A phenylalanine on an edge of strand structure is the landmark of this site on a venom polypeptide from Dolopus genitalis. The starting 76-residue minibinder lays a helix over that ring and pairs a strand alongside it. All structures and effects on binding here are computed, so they are plausible estimates rather than measurements.

Target sequence: MARFHITLACILLATACAAAPEHDQIGLSVEVIDDITEYLAKYPESEITPLRVVVSPIPPFRTRYVLGTRVKGDRVLAIRNDNVFYPTRRDIRLDLHYPQYGTGGIVTLIDIAVEQSSDLGRAYIVAGGIGQRQIKFVVEARDVYHLSTNTTIYGY

Starting binder: NIDKESFREFLREFRDMFAVIEFAYNFLKESGASDDVFVNLFDEDGNSYSMTFKQFKVVYKVMKELVKELEELEKQ

Folding the sequences together gives this model.
């Protein structure tokens, strides 16, 4: 048991010579939800501000979460692609925020394309949003062993 | 000088971990992921290993060769 963790650490250390990404404008924090019943009681549907679902999940389970609309003259402010993998099915919360540093543009549209190993998920805003220079949002996926997100933030 | 039962158990655990890594690699390769997309791998204890796809490709290559070597040792 201890030899396996040491071997993995050695492999990761031997390969960790590549430079870290320098300037991602969207920050990420990943959390495994330990008690889903307690979690959902803390964040009930009635108390969250959900993103609009544009495409219903169908196999392969792909969902698009959207808030806002394109505005004439806006542009892509930030893009981030995240891929999370687990050895077993888990309940996952992603916390994302824009901008990670400095002053952001005024957000006009957030578009989150998600592929995951279940049809159970939601996304919602926790701070900022359309018309503001920041946005903090959550993507949840339940009963998954992988979760892939492609987030595009538009603004000016 | 590890006993055969302990080595067999180690190899089984190593194969299970590599299955996750191989699935992740094939998923990202088939989706056309760029070198700068983020990959987060989690173990059974919830520990997180975050890297770029560029770094992950190196991990995959090393792990794949190690699995081959360990499987050859098992046959001895």
């Amino acid at each position: 048991m201890a030899r396996f963790h040491i071997t993995l650490a050695c492999i990761l250390l031997a390969t960790a010579c590549a430079a870290a990404p320098e300037h991602d404008q969207i920050g990420l924090s990943v959390e495994v939800i330990d008690d889903i019943t307690e979690y959902l009681a803390k964040y009930p549907e009635s108390e969250i501000t959900p993103l609009r679902v544009v495409v219903s999940p169908i196999p392969p389970f792909r969902t698009r979460y959207v808030l806002g609309t394109r505005v004439k003259g806006d542009r892509v402010l930030a893009i981030r692609n995240d891929n999370v993998f687990y050895p077993t099915r888990r309940d996952i919360r992603l916390d994302l925020h824009y901008p990670q540093y400095g002053t952001g543009g005024i957000v006009t549209l957030i578009d989150i394309a998600v592929e995951q190993s279940s049809d159970l998920g939601r996304a919602y805003i926790v701070a900022g949003g359309i018309g503001q220079r920041q946005i903090k949002f959550v993507v949840e996926a339940r009963d998954v062993y992988h979760l892939s997100t492609n987030t595009t933030i538009y603004g000016y | 000088n590890i006993d055969k039962e302990s080595f067999r158990e180690f190899l089984r655990e190593f194969r299970d971990m590599f299955a996750v890594i191989e699935f992740a690699y094939n998923f990202l390769k088939e989706s056309g992921a760029s070198d700068d997309v983020f990959v987060n791998l989690f173990d059974e204890d919830g520990n997180s290993y975050s890297m770029t796809f560029k770094q992950f490709k190196v991990v995959y290559k090393v792990m794949k060769e190690l699995v081959k070597e360990l499987e050859e040792l098992e046959k001895q």

Substitutions are always in the binder, and each candidate is compared with the working design, the best so far.

What follows from changing phenylalanine 23 to leucine and phenylalanine 38 to isoleucine? Predicted affinity is lower, and the starting design stays. The first ring lies against the target's Phe85, Tyr145 and His146, the second against its Asp24 and Arg80. The candidate cannot be placed reliably, so its contacts offer no explanation.

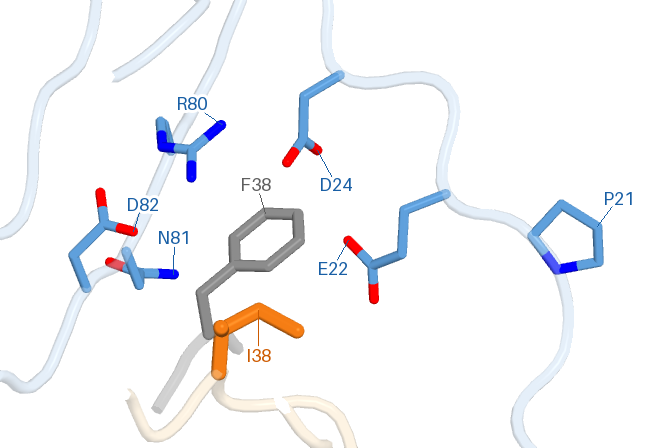
Phenylalanine 38 to isoleucine near target Asp24 and Arg80, with the old side chain gray, the new orange and the target blue. Here and below, any dashes link polar atoms that lie close in one sampled model; some don't hold up in repeat predictions, and the text doesn't count them.

How does the binder fare with phenylalanine 42 to isoleucine and serine 50 to arginine? Predicted affinity is higher, and both substitutions are carried forward. On the first strand, Ile42 keeps the target's Val30 and Tyr86 but loses Val84 and a backbone bond to Phe85. On the second, Arg50 replaces an idle serine and forms salt bridges with target Asp24 and Asp82, plausibly outweighing repulsion from nearby Arg80.

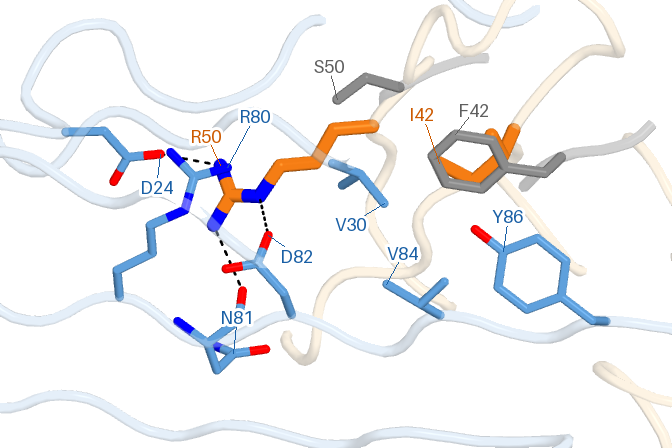
Phenylalanine 42 to isoleucine and serine 50 to arginine, with target Asp24, Asp82 and Tyr86.

What about phenylalanine 38 to asparagine, asparagine 40 to threonine and serine 48 to glutamine? This candidate has higher predicted affinity and becomes the working design. Asn38 hydrogen-bonds to target Asp24, which a phenyl ring cannot do. Thr40, a strand-favoring residue, trades a bond to target Asp82 for backbone pairing with Phe85, while Gln48 reaches the backbone of target Val30. The binder also shifts, and Arg50 loses its Asp24 bridge, so the credit cannot be apportioned.

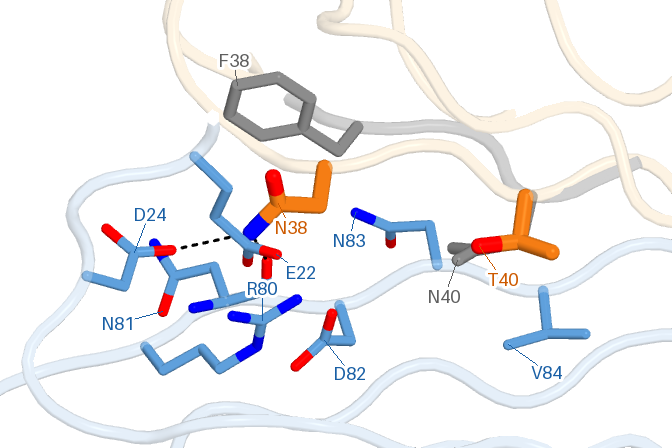
Phenylalanine 38 to asparagine and asparagine 40 to threonine, with target Asp24, Asp82 and Val84.

In the first helix, what comes of glutamate 13 to glutamine, phenylalanine 27 to tyrosine and serine 31 to lysine? Predicted affinity rises, and all three are kept. Tyr27 preserves the ring's packing against target Phe85, His146 and Ser148 and adds a hydrogen bond to Glu115. Lys31 forms a salt bridge with that same glutamate despite neighboring Arg62, so engaging this acid probably helps. Gln13 settles against target Met1 and His5.

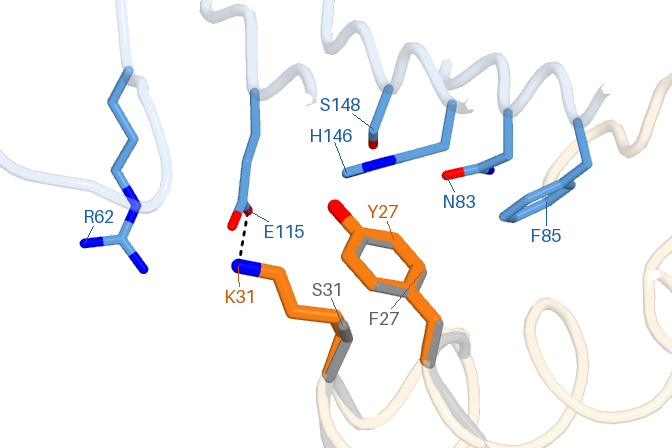
Phenylalanine 27 to tyrosine and serine 31 to lysine, with target Arg62, Phe85 and Glu115.

Do glutamine 13 to glutamate, threonine 52 to asparagine and valine 58 to glutamate make a difference? Predicted affinity is about the same, so the working design stands. Position 13 lets go of target Met1 and His5, suggesting those contacts are worth little. The other two positions make no lasting contact before or after.

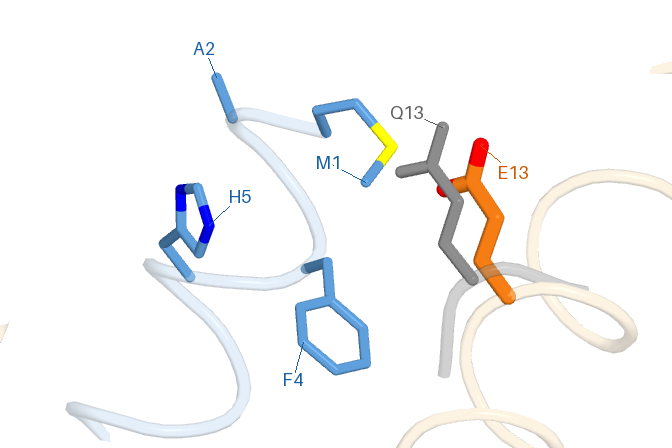
Glutamine 13 to glutamate, with target Met1 and His5.

What is the effect of lysine 31 to serine with asparagine 38 to aspartate? Predicted affinity drops, and the candidate is set aside. Ser31 gives up the bridge to target Glu115. Asp38 gains one to target Arg80 but places a negative charge beside Asp24 and Asp82, where the neutral amide had a hydrogen bond. Either change could be responsible.

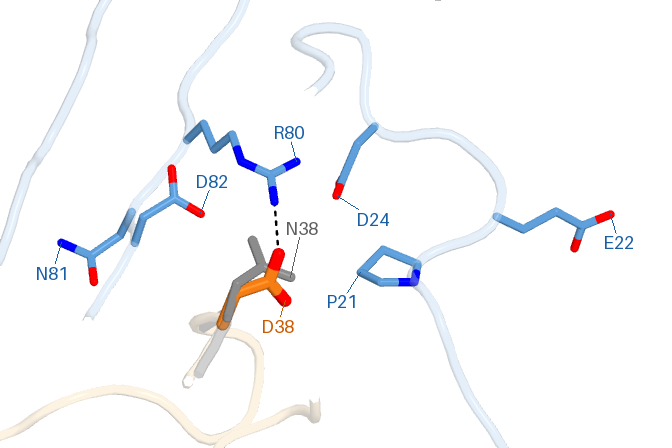
Asparagine 38 to aspartate, with target Asp24, Arg80 and Asp82.

How do two loop substitutions, valine 37 to threonine and aspartate 45 to glutamate, compare? Predicted affinity holds level, and neither is adopted. Thr37 only brushes target Asn81, against which valine rested, and the binder's Asn38 loses its bond to target Asp24. Position 45 stays clear of the target.

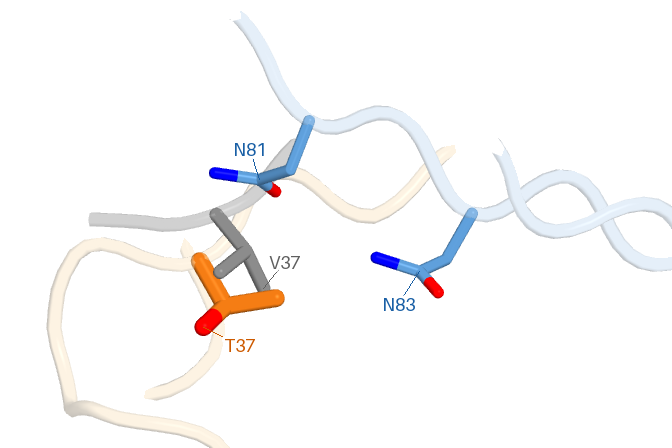
Valine 37 to threonine, with target Asn81 and Asn83.

And glutamine 13 to glutamate, valine 37 to threonine and glutamate 44 to leucine together? Predicted affinity is essentially unchanged, as is the working design. Glu13 and Thr37 again loosen their contacts, while Leu44 adds a nonpolar one with target Pro87, without evident net benefit.

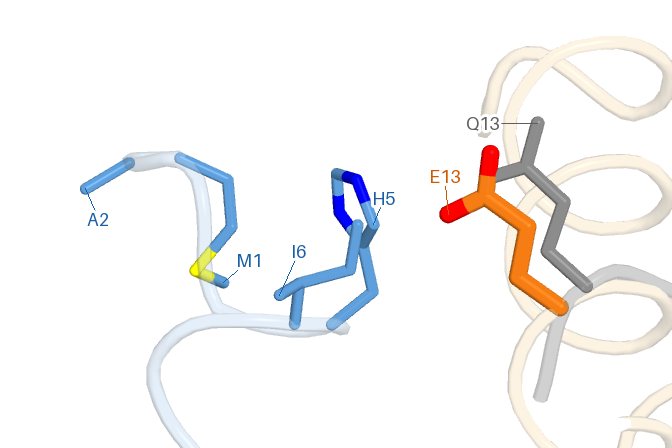
Glutamine 13 to glutamate, with target Met1, His5 and Ile6.

Where do serine 6 to glutamate, glutamine 13 to glutamate and aspartate 16 to isoleucine lead? They give similar predicted affinity and are not retained. Along the first helix, Glu6 stays out of contact, Glu13 moves over to target Phe4, and Ile16 grazes target Pro87. This stretch appears tolerant.

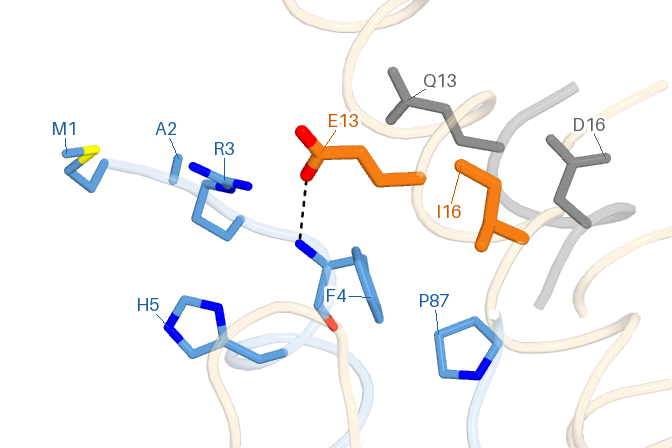
Glutamine 13 to glutamate and aspartate 16 to isoleucine, with target Phe4 and Pro87.

What happens with phenylalanine 23 to valine, methionine 63 to glutamine and leucine 66 to isoleucine? Predicted affinity is lower, so they are discarded. Val23 no longer reaches target Phe85, Tyr145 or His146, and the binder's Val39 also loses Phe85. Positions 63 and 66, in the second helix, had no contacts to lose, making the missing ring the likeliest cause.

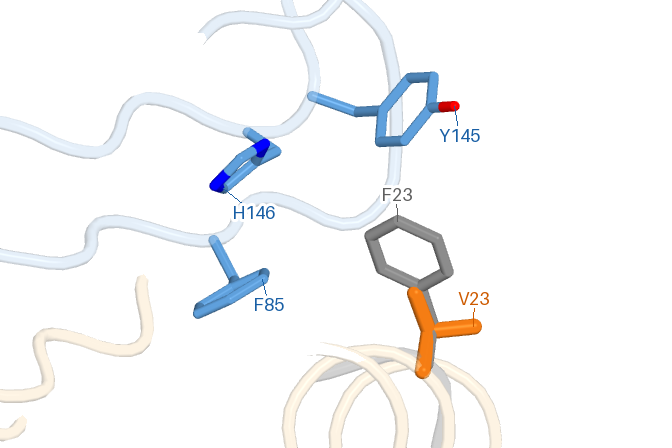
Phenylalanine 23 to valine, with target Phe85, Tyr145 and His146.

How does arginine 15 to serine play out alongside tyrosine 27 to histidine and methionine 51 to tryptophan? The combination lowers predicted affinity and is dropped. His27 hydrogen-bonds to target His146, but the shorter side chain loses Glu115 and Ser148, a plausible cost. Trp51 gains contact with target Leu12, and position 15 remains uninvolved.

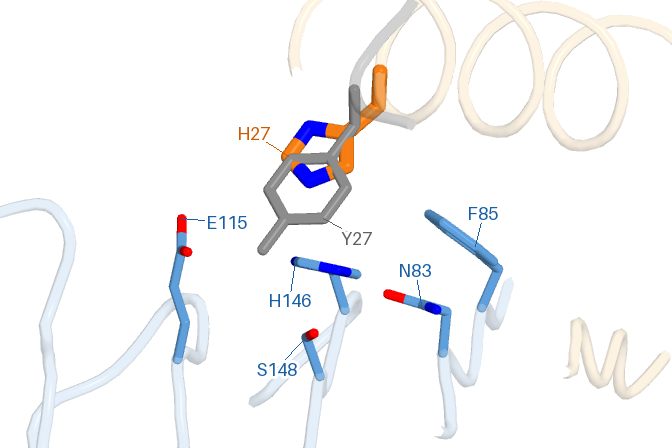
Tyrosine 27 to histidine, with target Glu115, His146 and Ser148.

What if the substitutions are tyrosine 27 to histidine, asparagine 38 to arginine and arginine 50 to serine? Predicted affinity is much lower, and the working design stays. His27 again misses target Glu115, and Ser50 loses the arginine's packing and hydrogen bond to target Leu28. Arg38 bridges to target Glu22 and Asp24 but sits near the like-charged Arg80. Several costs may add up.

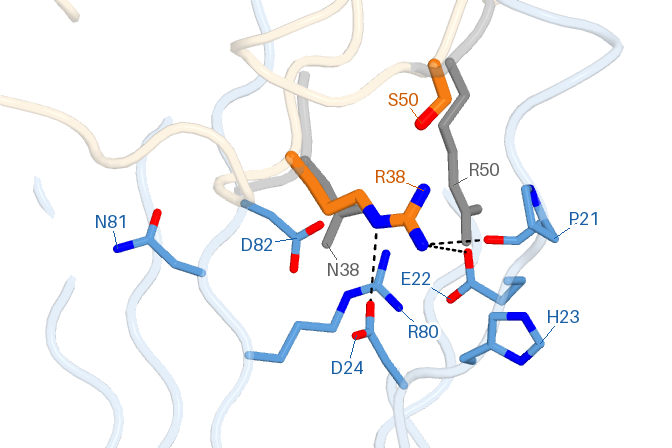
Asparagine 38 to arginine and arginine 50 to serine, with target Glu22, Asp24 and Arg80.

What results from lysine 31 to threonine, valine 39 to alanine and methionine 63 to serine? Predicted affinity falls sharply, and none is kept. Thr31 forfeits the bridge to target Glu115, and Ala39, on the paired strand, is too small to cover target Phe85 as valine did. Both losses probably matter more than Ser63 skimming target Ile11.

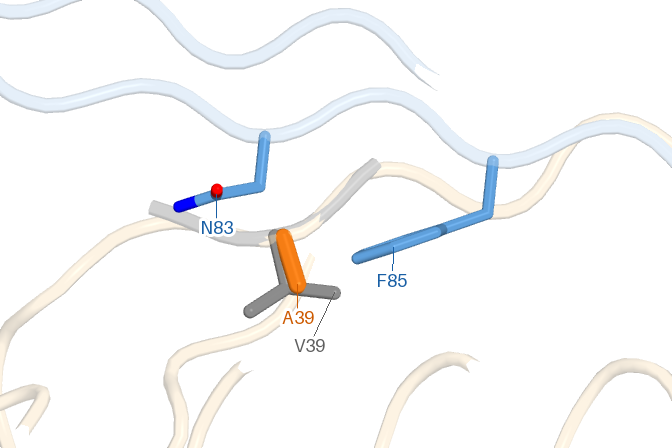
Valine 39 to alanine, with target Asn83 and Phe85.

What do isoleucine 42 to valine, glutamate 44 to arginine and tyrosine 49 to phenylalanine do? They leave predicted affinity about level and are passed over. Val42 loses target Val32 and Val84 but keeps Tyr86 and the backbone pairing with Phe85, which apparently suffices. Arg44 leans on target Pro87, while Phe49 releases target Leu13.

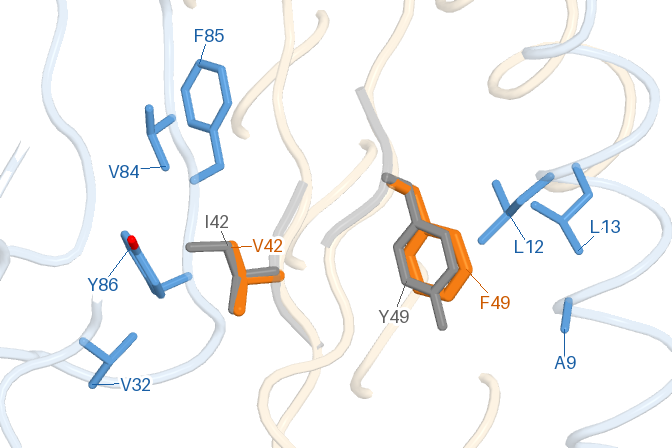
Isoleucine 42 to valine and tyrosine 49 to phenylalanine, with target Leu13, Val84 and Tyr86.

How about phenylalanine 14 to histidine, phenylalanine 23 to tyrosine and glutamine 55 to arginine? Predicted affinity is comparable, so the working design remains. Tyr23 keeps all three aromatic partners, target Phe85, Tyr145 and His146, consistent with a preference for a ring there. His14 and Arg55 lose contacts with the target's helix that seem dispensable.

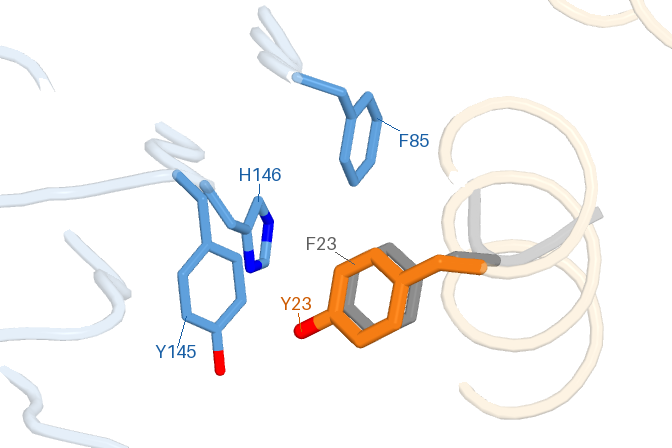
Phenylalanine 23 to tyrosine, with target Phe85, Tyr145 and His146.

What follows from alanine 24 to serine, aspartate 43 to isoleucine and aspartate 45 to isoleucine? Much lower predicted affinity rules the candidate out. Ser24 still meets target Phe85, Ile43 has only glancing contacts, and Ile45 gains target Val32 and Arg90, though the binder's Asn38 loses backbone pairing with Asn81. These contacts hardly explain so large a drop. A hydroxyl against the ring, or a turn deprived of its aspartates, might contribute.

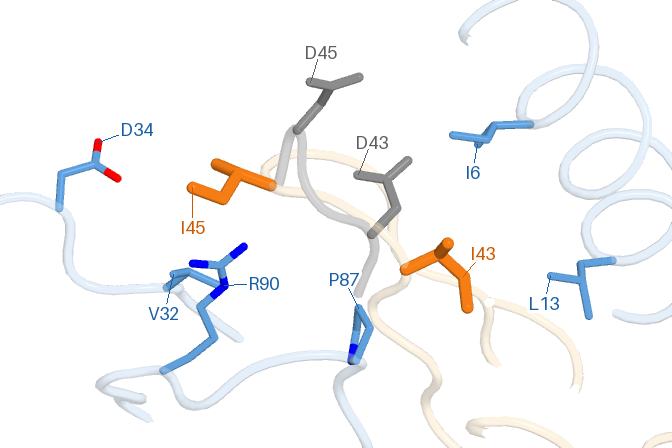
Aspartates 43 and 45 to isoleucine, with target Val32, Pro87 and Arg90.

What comes of phenylalanine 10 to tyrosine, leucine 11 to serine and valine 20 to alanine? Predicted affinity hardly moves, and the working design is retained. The binder shifts, position 10 leaves target Phe4, and both Tyr10 and Ser11 lightly touch target Ile6. Ala20 still rests on target Pro87, as valine did.

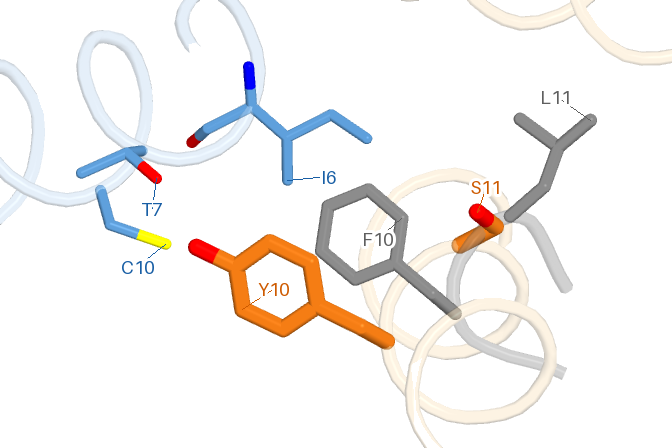
Phenylalanine 10 to tyrosine and leucine 11 to serine near target Ile6, with the old binder laid onto the new pose.

The best design overall is the fourth candidate, carrying Gln13, Tyr27, Lys31, Asn38, Thr40, Ile42, Gln48 and Arg50. Its predicted affinity is much higher than the starting binder's, and its interface is modelled with confidence.

Final binder: NIDKESFREFLRQFRDMFAVIEFAYNYLKEKGASDDVNVTLIDEDGNQYRMTFKQFKVVYKVMKELVKELEELEKQ

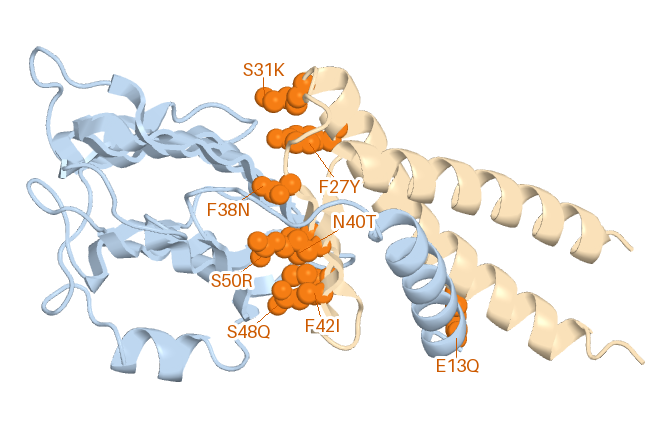
The final complex, target pale blue and binder pale orange, with side chains that differ from the start as orange spheres.

The predictions favor a binder that surrounds target Phe85 with nonpolar side chains: phenylalanine or tyrosine at binder position 23, alanine at 24, leucines at 28 and 41, and valine at 39. They favor Tyr27 and Lys31 for engaging target Glu115, and a strand from 38 to 42 paired with target Asn81, Asn83 and Phe85. That strand does well with neutral asparagine at 38, threonine at 40 and isoleucine or valine at 42, supported by Gln48 and Arg50 bonding to the target's backbone. Contacts with the target's N-terminal helix appear to matter less.

Although no substitution is tested alone, the predictions argue against shrinking binder positions 23, 27, 31, 39 or 50, placing either charge at 38 amid the target's mixed charges, or combining serine at 24 with isoleucines at 43 and 45.